# Side-chain replacements in a minibinder for a bacterial peptidase A2 protein

The starting design is a helical minibinder of 65 residues that lays two helices against a bacterial peptidase A2 domain-containing protein. All structures here come from modelling, and their binding effects are predictions rather than measurements.

Target sequence: MGETMGTFYGKCKIENPADRTRSAVIPKLLIDTGSEFTWVSERTLERLGIQREKKDVSFVLANGQHVTRSVGFAIIRLDKYFTIDEVVFAEPGDLSLLGARTLEGLNLTIDPGRRRLVAAGPLPAASPTSQRLTSALHPTPKKPRAGKRRL

Starting design: ESRRVRRYRENLRLFARLVRRARRRGRRSLRRILAAFREFLPEILRRVPESDRRPLRREFRRALA

In silico complex, binder last:
């Protein structure tokens, strides 16, 4: 891949849905929208008592390697947002990261200009900021500006 | 159906699977998972369009049966 969006991290809390007193804070979890699933170290998930709900699930890693991993269910919290999602039991050598599915469930998206997460929901109609946050026109060679009106 | 609504519906189905398992394990397990459910559902419903809320509540009720 020739272009890379800025890499950044979030502080996440992982909770066992069956016993929420069993939780762990991951202070610096890589946020990676290039990955569909969230990956958390198997040691962490096992310590929390999260069960392997699916076994021998196939994945293709970024280097093209085919692997199988277990998947469990977790409550994932980031700031004031939370969701329940599938998490992959990451083995030693795997990256731990927060994937695109979890961001969707948290209702969060990445603001590439500010390298941060923002809420993905519609803006309130009664607010001066009620327009949806949309991508600005990105610079490209010979790009036409489509903008007779502010959009 | 928007991608976010589909994601939320799939997440609710994951939760329903956990509820069914907790019923088989006993009252303590069931009580714990239902407490999480009560917190989780309002947050999801707040994030979806009003027209999708009734179908999602119905999905929850079926999962609890």
């Amino acid at each position: 891949m020739g272009e890379t969006m800025g890499t950044f991290y979030g502080k996440c809390k992982i909770e066992n849905p069956a016993d929420r007193t069993r939780s762990a804070v991951i202070p610096k979890l890589l946020i990676d929208t290039g990955s569909e699933f969230t990956w958390v170290s198997e040691r962490t998930l096992e310590r929390l008592g999260i069960q392997r709900e699916k076994k021998d699930v196939s994945f293709v890693l970024a280097n093209g390697q085919h692997v199988t991993r277990s998947v469990g269910f977790a409550i994932i919290r980031l700031d004031k947002y939370f969701t329940i999602d599938e998490v992959v039991f990451a083995e030693p050598g795997d990256l731990s990261l927060l994937g695109a599915r979890t961001l969707e469930g948290l209702n969060l998206t990445i603001d590439p200009g500010r390298r941060r997460l923002v809420a993905a929901g519609p803006l309130p109609a009664a607010s001066p900021t009620s327009q949806r946050l949309t991508s600005a026109l990105h610079p490209t060679p010979k790009k036409p500006r489509a903008g007779k009106r502010r959009l | 159906e928007s991608r976010r609504v589909r994601r939320y519906r799939e997440n609710l189905r994951l939760f329903a699977r956990l509820v069914r398992r907790a019923r088989r394990r006993g009252r303590r397990s069931l009580r714990r998972i239902l407490a999480a459910f009560r917190e989780f559902l309002p947050e999801i419903l707040r994030r979806v369009p009003e027209s999708d809320r009734r179908p999602l509540r119905r999905e929850f009720r079926r999962a609890l049966a």

The binder's first helix runs from the target's helical Glu104 and Gly105, across the strand residues Ile84 and Phe73, to Glu53 in a loop. Its second helix meets the target loop from Pro17 to Arg20 and the strand bearing Phe82. Each variant is made from, and compared with, the working design, meaning the best so far.

1. What does E39I do in the second helix? Predicted affinity is lower. Binder Glu39 forms salt bridges with target Arg20 and Arg77 and rests against Phe82. Isoleucine keeps only the Phe82 contact, and the binder shifts. The likely cost is leaving two positive charges without their partner.

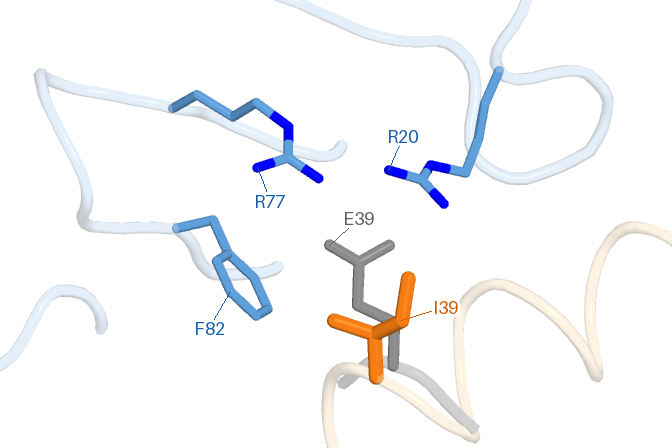
E39I beside target Arg20, Arg77 and Phe82, with the old side chain gray, the new one orange and target residues blue. Only one of the repeated predictions is pictured each time, with dashes for its possible hydrogen bonds; the text counts only contacts that most of the models share.

2. How do R32I and E39P fare together? They bring a large predicted loss. No reliable pose emerges, but neither new residue could maintain the old salt bridges, from binder Arg32 to target Asp19 and from binder Glu39 to target Arg20 and Arg77. Proline may also disrupt the helix.

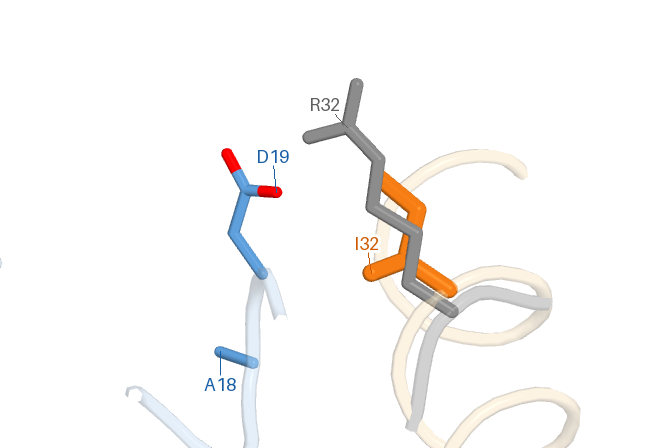
R32I near target Ala18 and Asp19, with the variant overlaid on the earlier pose.

3. What about I33Q with A36L, in the same helix? The pair is predicted to weaken binding. Binder Ile33 lies against target Pro17, and binder Ala36 against target Arg20. Glutamine might suit the proline ring poorly, or leucine might crowd the arginine, but the variant's placement is too uncertain to tell.

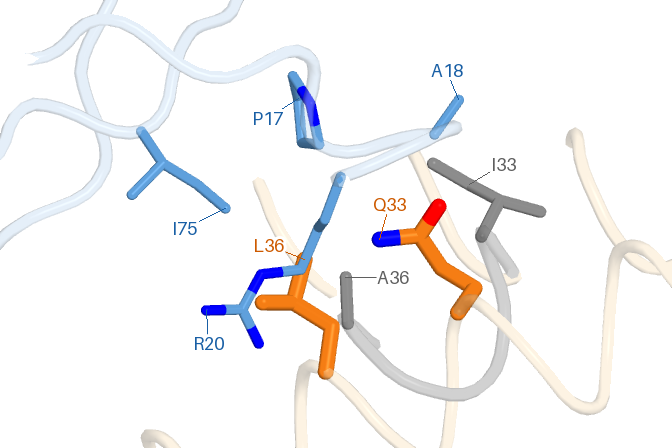
I33Q and A36L with target Pro17, Ala18, Arg20 and Ile75.

4. What follows from R7W and R17L in the first helix? Predicted affinity is much lower, with no dependable binding arrangement. Both binder arginines sit near like charges, Arg7 by target Arg101 and Arg17 by target Lys54. Yet Arg7 also pairs with target Glu104, and Arg17 leans on target Phe73, so any relief from repulsion may be outweighed by disturbing those contacts.

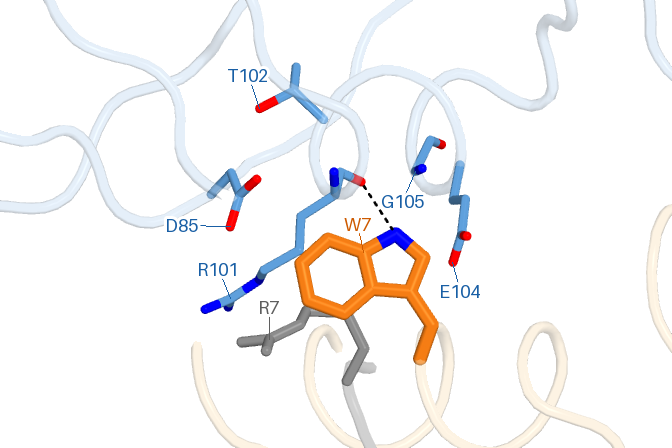
R7W among target Asp85, Arg101, Glu104 and Gly105.

5. How does Y8Q combine with L14R? The combination is computed to be unfavorable. Binder Tyr8 covers target Gly105, whereas glutamine only grazes Glu104 and Asn107. Binder Leu14 sits against target Phe73, Asp85 and Glu86; in the shifted pose, arginine instead pairs with Glu104, close to the positive Arg101. The new salt bridge apparently cannot repay the lost packing.

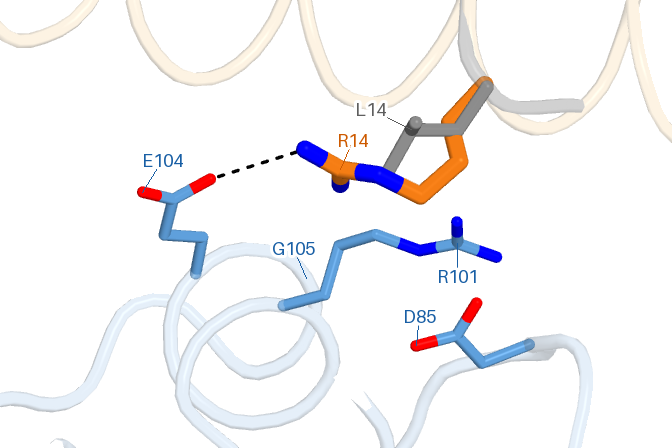
L14R near target Asp85, Arg101 and Glu104, with the old binder overlaid on the new pose.

6. And N11L with L14H? The result is a predicted loss. Binder Asn11 hydrogen-bonds to target Thr83 and the backbone of Ile84, which a leucine side chain cannot do. The binder moves, bringing Leu11 against target Phe73 and His14 against Glu53 and Phe73. Asn11 may help hold the helix in register, though two replacements obscure the cause.

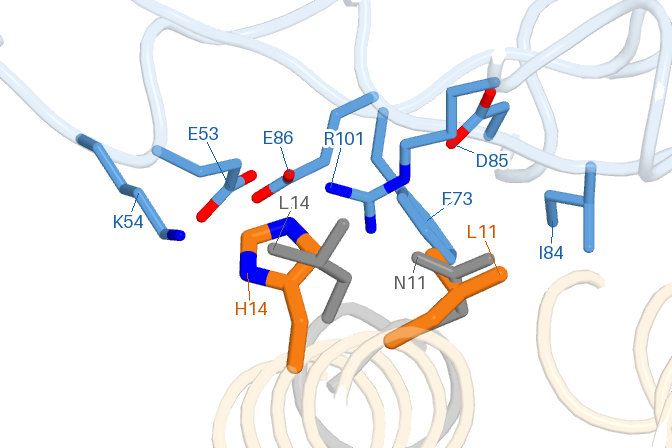
N11L and L14H with target Glu53, Phe73, Ile84 and Asp85.

7. What happens with E39Q alone? It is predicted to weaken binding greatly, and the model cannot place the binder with confidence. Glutamine has nearly the shape of glutamate but no charge to offer target Arg20 and Arg77. As with isoleucine, this suggests that the charge matters, although the contacts do not explain why glutamine fares worse.

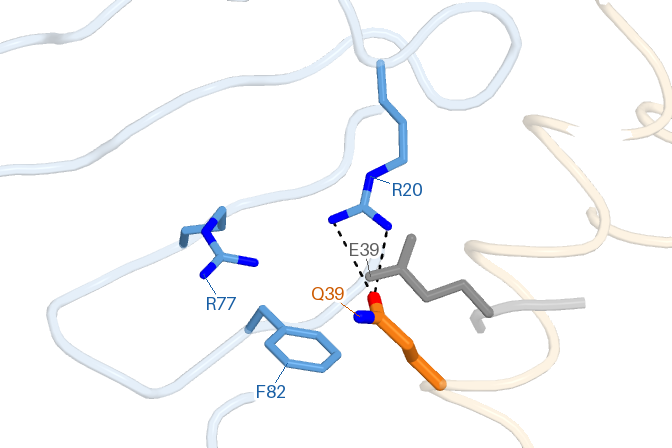
E39Q beside target Arg20, Arg77 and Phe82.

8. Where do I33K and F40Y lead? Predicted affinity is far lower, and the pose is unresolved. Binder Ile33 meets target Pro17, while binder Phe40 lies across target Phe82, Thr83 and Ile84. Lysine adds a charge and tyrosine a hydroxyl, either of which could be awkward at these largely nonpolar contacts.

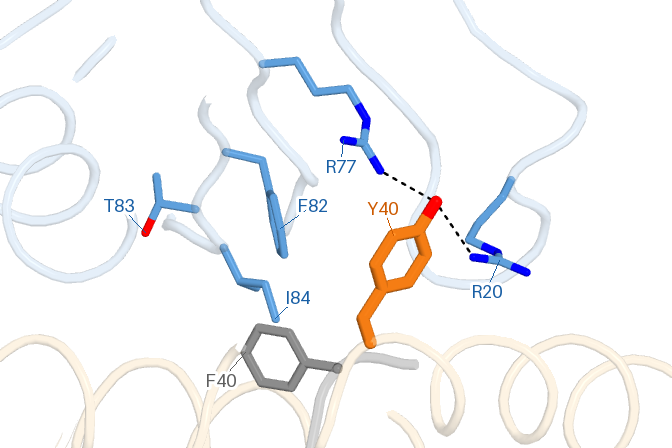
F40Y with target Phe82, Thr83 and Ile84.

9. What comes of L14I with R47W? This is a predicted gain, and the variant becomes the working design. Binder Ile14 keeps target Phe73 and Asp85 while exchanging Glu86 for the nonpolar Ile84. Binder Trp47 gives up arginine's hydrogen bonds to the backbone of target Phe82 and Gly105 but stays against Asn107. Binder Arg32 also loses its salt bridge. Better hydrophobic packing may compensate, though neither replacement can be credited separately.

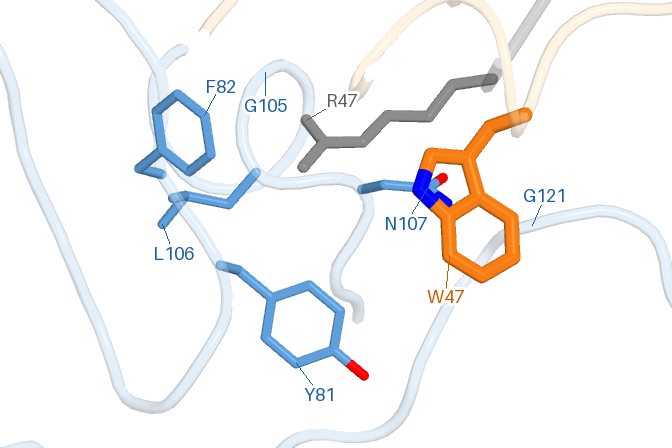
R47W among target Tyr81, Phe82, Gly105 and Asn107.

10. What is the effect of R4K and R7Q? Together they are computed to be unfavorable. Binder Lys4 retains arginine's hydrogen bond to target Asn107 but not its packing there. Binder Gln7 still touches target Arg101 and Glu104, now without the repulsion from one or the salt bridge to the other. The pose shifts, suggesting that these shorter side chains seat the helix less well.

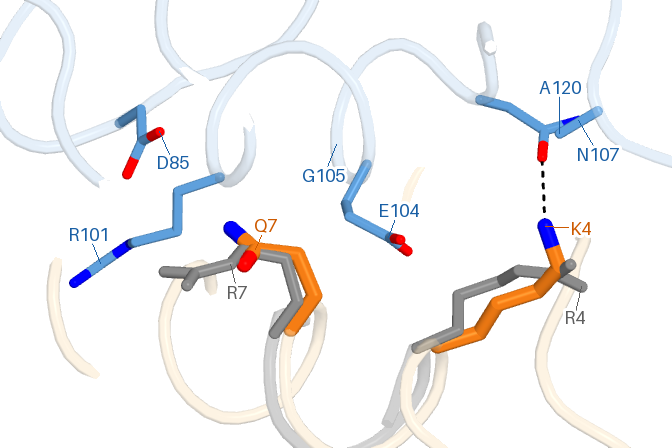
R4K and R7Q near target Arg101, Glu104 and Asn107, with the old binder overlaid on the new pose.

11. How about R7N with I14Y? Predicted affinity is lower. Binder Asn7 hydrogen-bonds to target Arg101 but abandons Glu104. Binder Tyr14 keeps target Phe73 and Ile84, leaves Asp85, and reaches Pro17 and Glu53. The binder moves, perhaps to accommodate the larger ring, and its Asn11 loses the hydrogen bond to target Thr83.

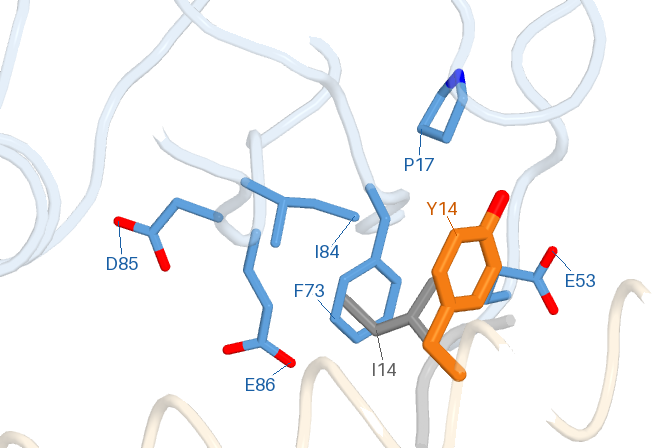
I14Y with target Pro17, Glu53, Phe73 and Ile84.

12. What does R4N do by itself? It causes a large predicted loss. Binder Arg4 both hydrogen-bonds to and rests against target Asn107, which the short asparagine scarcely reaches. Even the return of the salt bridge from binder Arg32 to target Asp19 does not compensate. Position 4 seems to depend on arginine's reach, and possibly its charge.

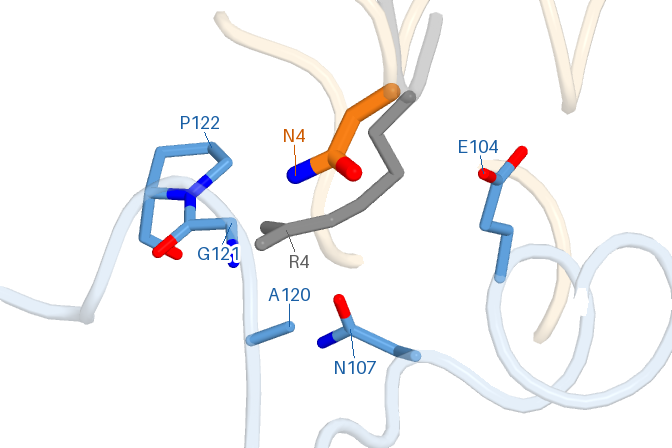
R4N near target Glu104, Asn107 and Ala120.

13. What if R3V and R21Y alter both ends of the first helix? They are predicted to weaken binding sharply, leaving no trustworthy pose. Binder Arg3 pairs with target Glu104, and binder Arg21 with target Glu53. Neither new side chain carries a charge, so the helix plausibly loses a tether at each end.

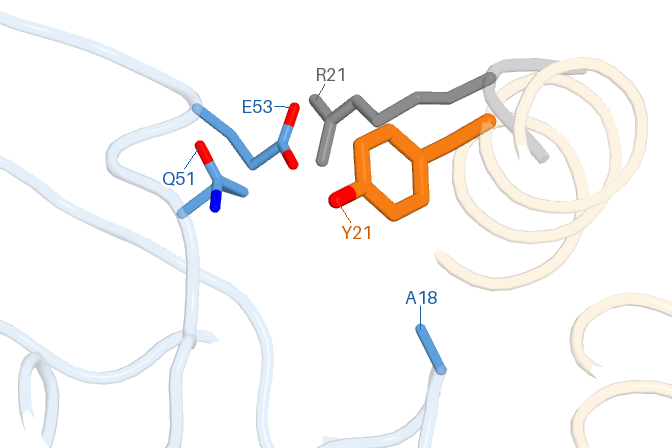
R21Y beside target Ala18, Gln51 and Glu53.

14. How does the binder respond to Y8H and R25E? Predicted affinity is higher, and both replacements enter the working design. Binder His8 preserves the contact with target Gly105 and adds a hydrogen bond to Asn107, while binder Arg4 loses its own bond to that residue. Binder position 25 only brushes target Gln51, before and after. The contacts point to histidine, but glutamate could also help by tempering the binder's strong positive charge.

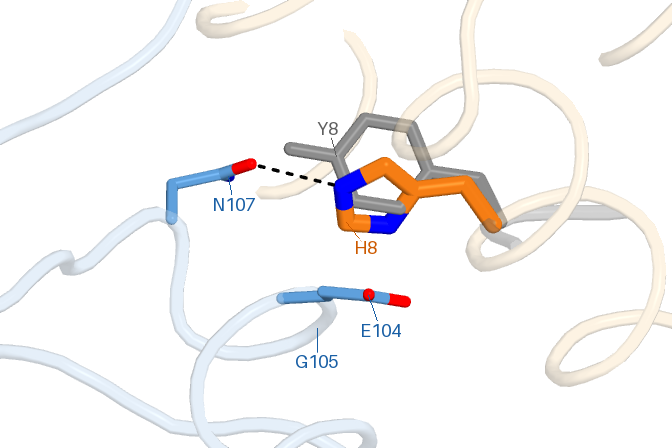
Y8H with target Glu104, Gly105 and Asn107.

15. What does the isomer swap I33L change? It is computed to be favorable and is carried forward. Binder Leu33 keeps target Pro17 and adds Ala18, suggesting that branching farther from the backbone fits this loop better. Binder Phe15, Ser29 and Trp47 gain contacts with target Ile75, Ala18 and Leu123, respectively. Meanwhile, binder Arg3 loses its salt bridge and binder Glu39 leaves target Phe82.

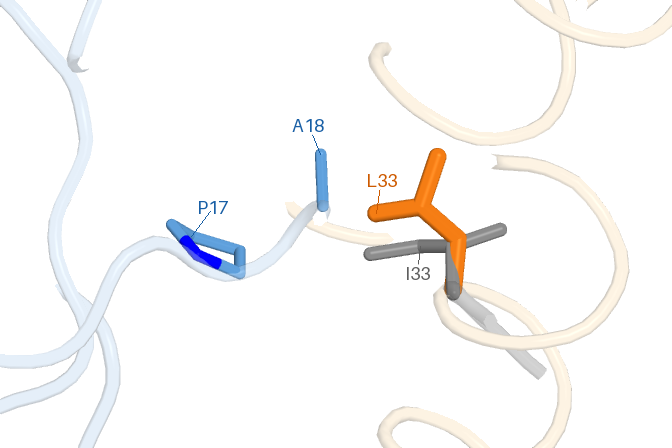
I33L beside target Pro17 and Ala18.

16. What results from R4H with F40L? The pair brings a large predicted loss. Binder His4 keeps arginine's contact with target Ala120 and adds packing and a backbone hydrogen bond at Glu104. Binder Leu40 retains target Ile75 and Phe82 but loses Thr83, and the salt bridge from binder Glu39 to target Arg77 disappears. A smaller residue at 40 may loosen the second helix, though losing Arg4 could matter as much.

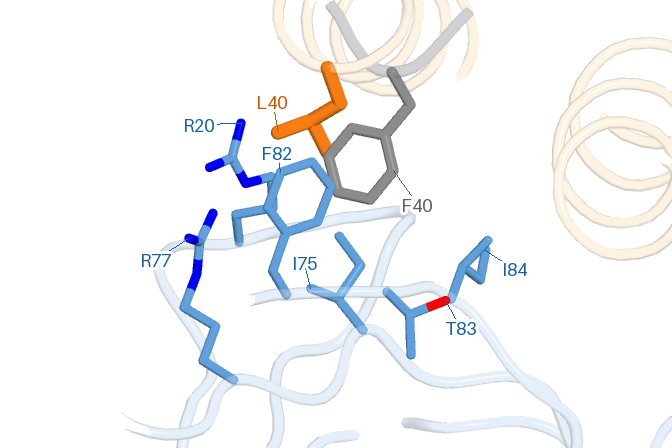
F40L among target Ile75, Arg77, Phe82 and Thr83.

17. How does R4N fare alongside P55R? Predicted affinity is far lower, and no convincing complex forms in the model. Binder Arg4 lies against target Ala120, while binder Pro55, in the third helix, has no consistent target contact. The earlier result for R4N alone makes it the likelier cause, without clearing P55R.

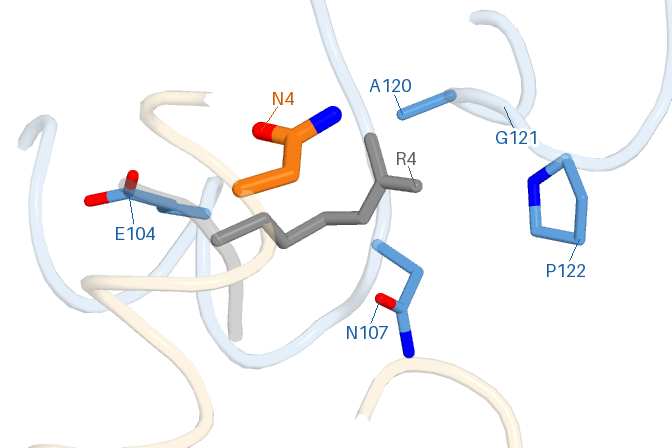
R4N near target Glu104, Asn107 and Ala120, with the variant overlaid on the earlier pose.

The best design overall is variant 15, which carries Y8H, L14I, R25E, I33L and R47W. Its predicted affinity is much higher than that of the starting design, and its interface is modelled with confidence.

Final design: ESRRVRRHRENLRIFARLVRRARREGRRSLRRLLAAFREFLPEILRWVPESDRRPLRREFRRALA

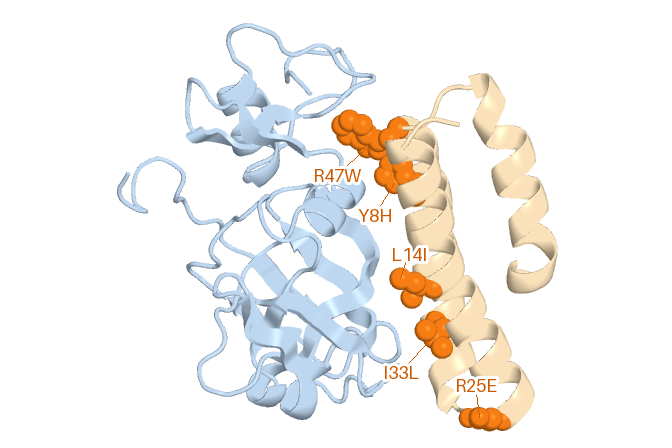
The final complex, with the target pale blue, the binder pale orange and side chains that differ from the start as orange spheres.

What does this target want from a binder? The predictions favor a largely nonpolar center, with binder Ile14, Phe15, Leu18 and Phe40 covering the patch formed by target Phe73, Ile75, Phe82 and Ile84. They favor leucine at binder position 33 against target Pro17 and Ala18. The best design also sets Trp47 among target Tyr81, Asn107, Ala119 and Leu123, and uses His8 and Asn11 for hydrogen bonds to target Asn107 and the Thr83–Ile84 strand, although these choices are never tested singly.

Around that center, the clearest predicted preferences are a negative charge at binder position 39, facing target Arg20 and Arg77, and a long arginine at position 4, near target Asn107 and Ala120. Evidence from paired replacements also supports keeping binder Arg3 and Arg7 by target Glu104, Arg21 by Glu53, and Arg32 by Asp19. The predictions discourage neutralizing position 39 or shortening position 4 and, more tentatively, placing polar or bulky residues at 14, placing polar residues at 33, or replacing Phe40.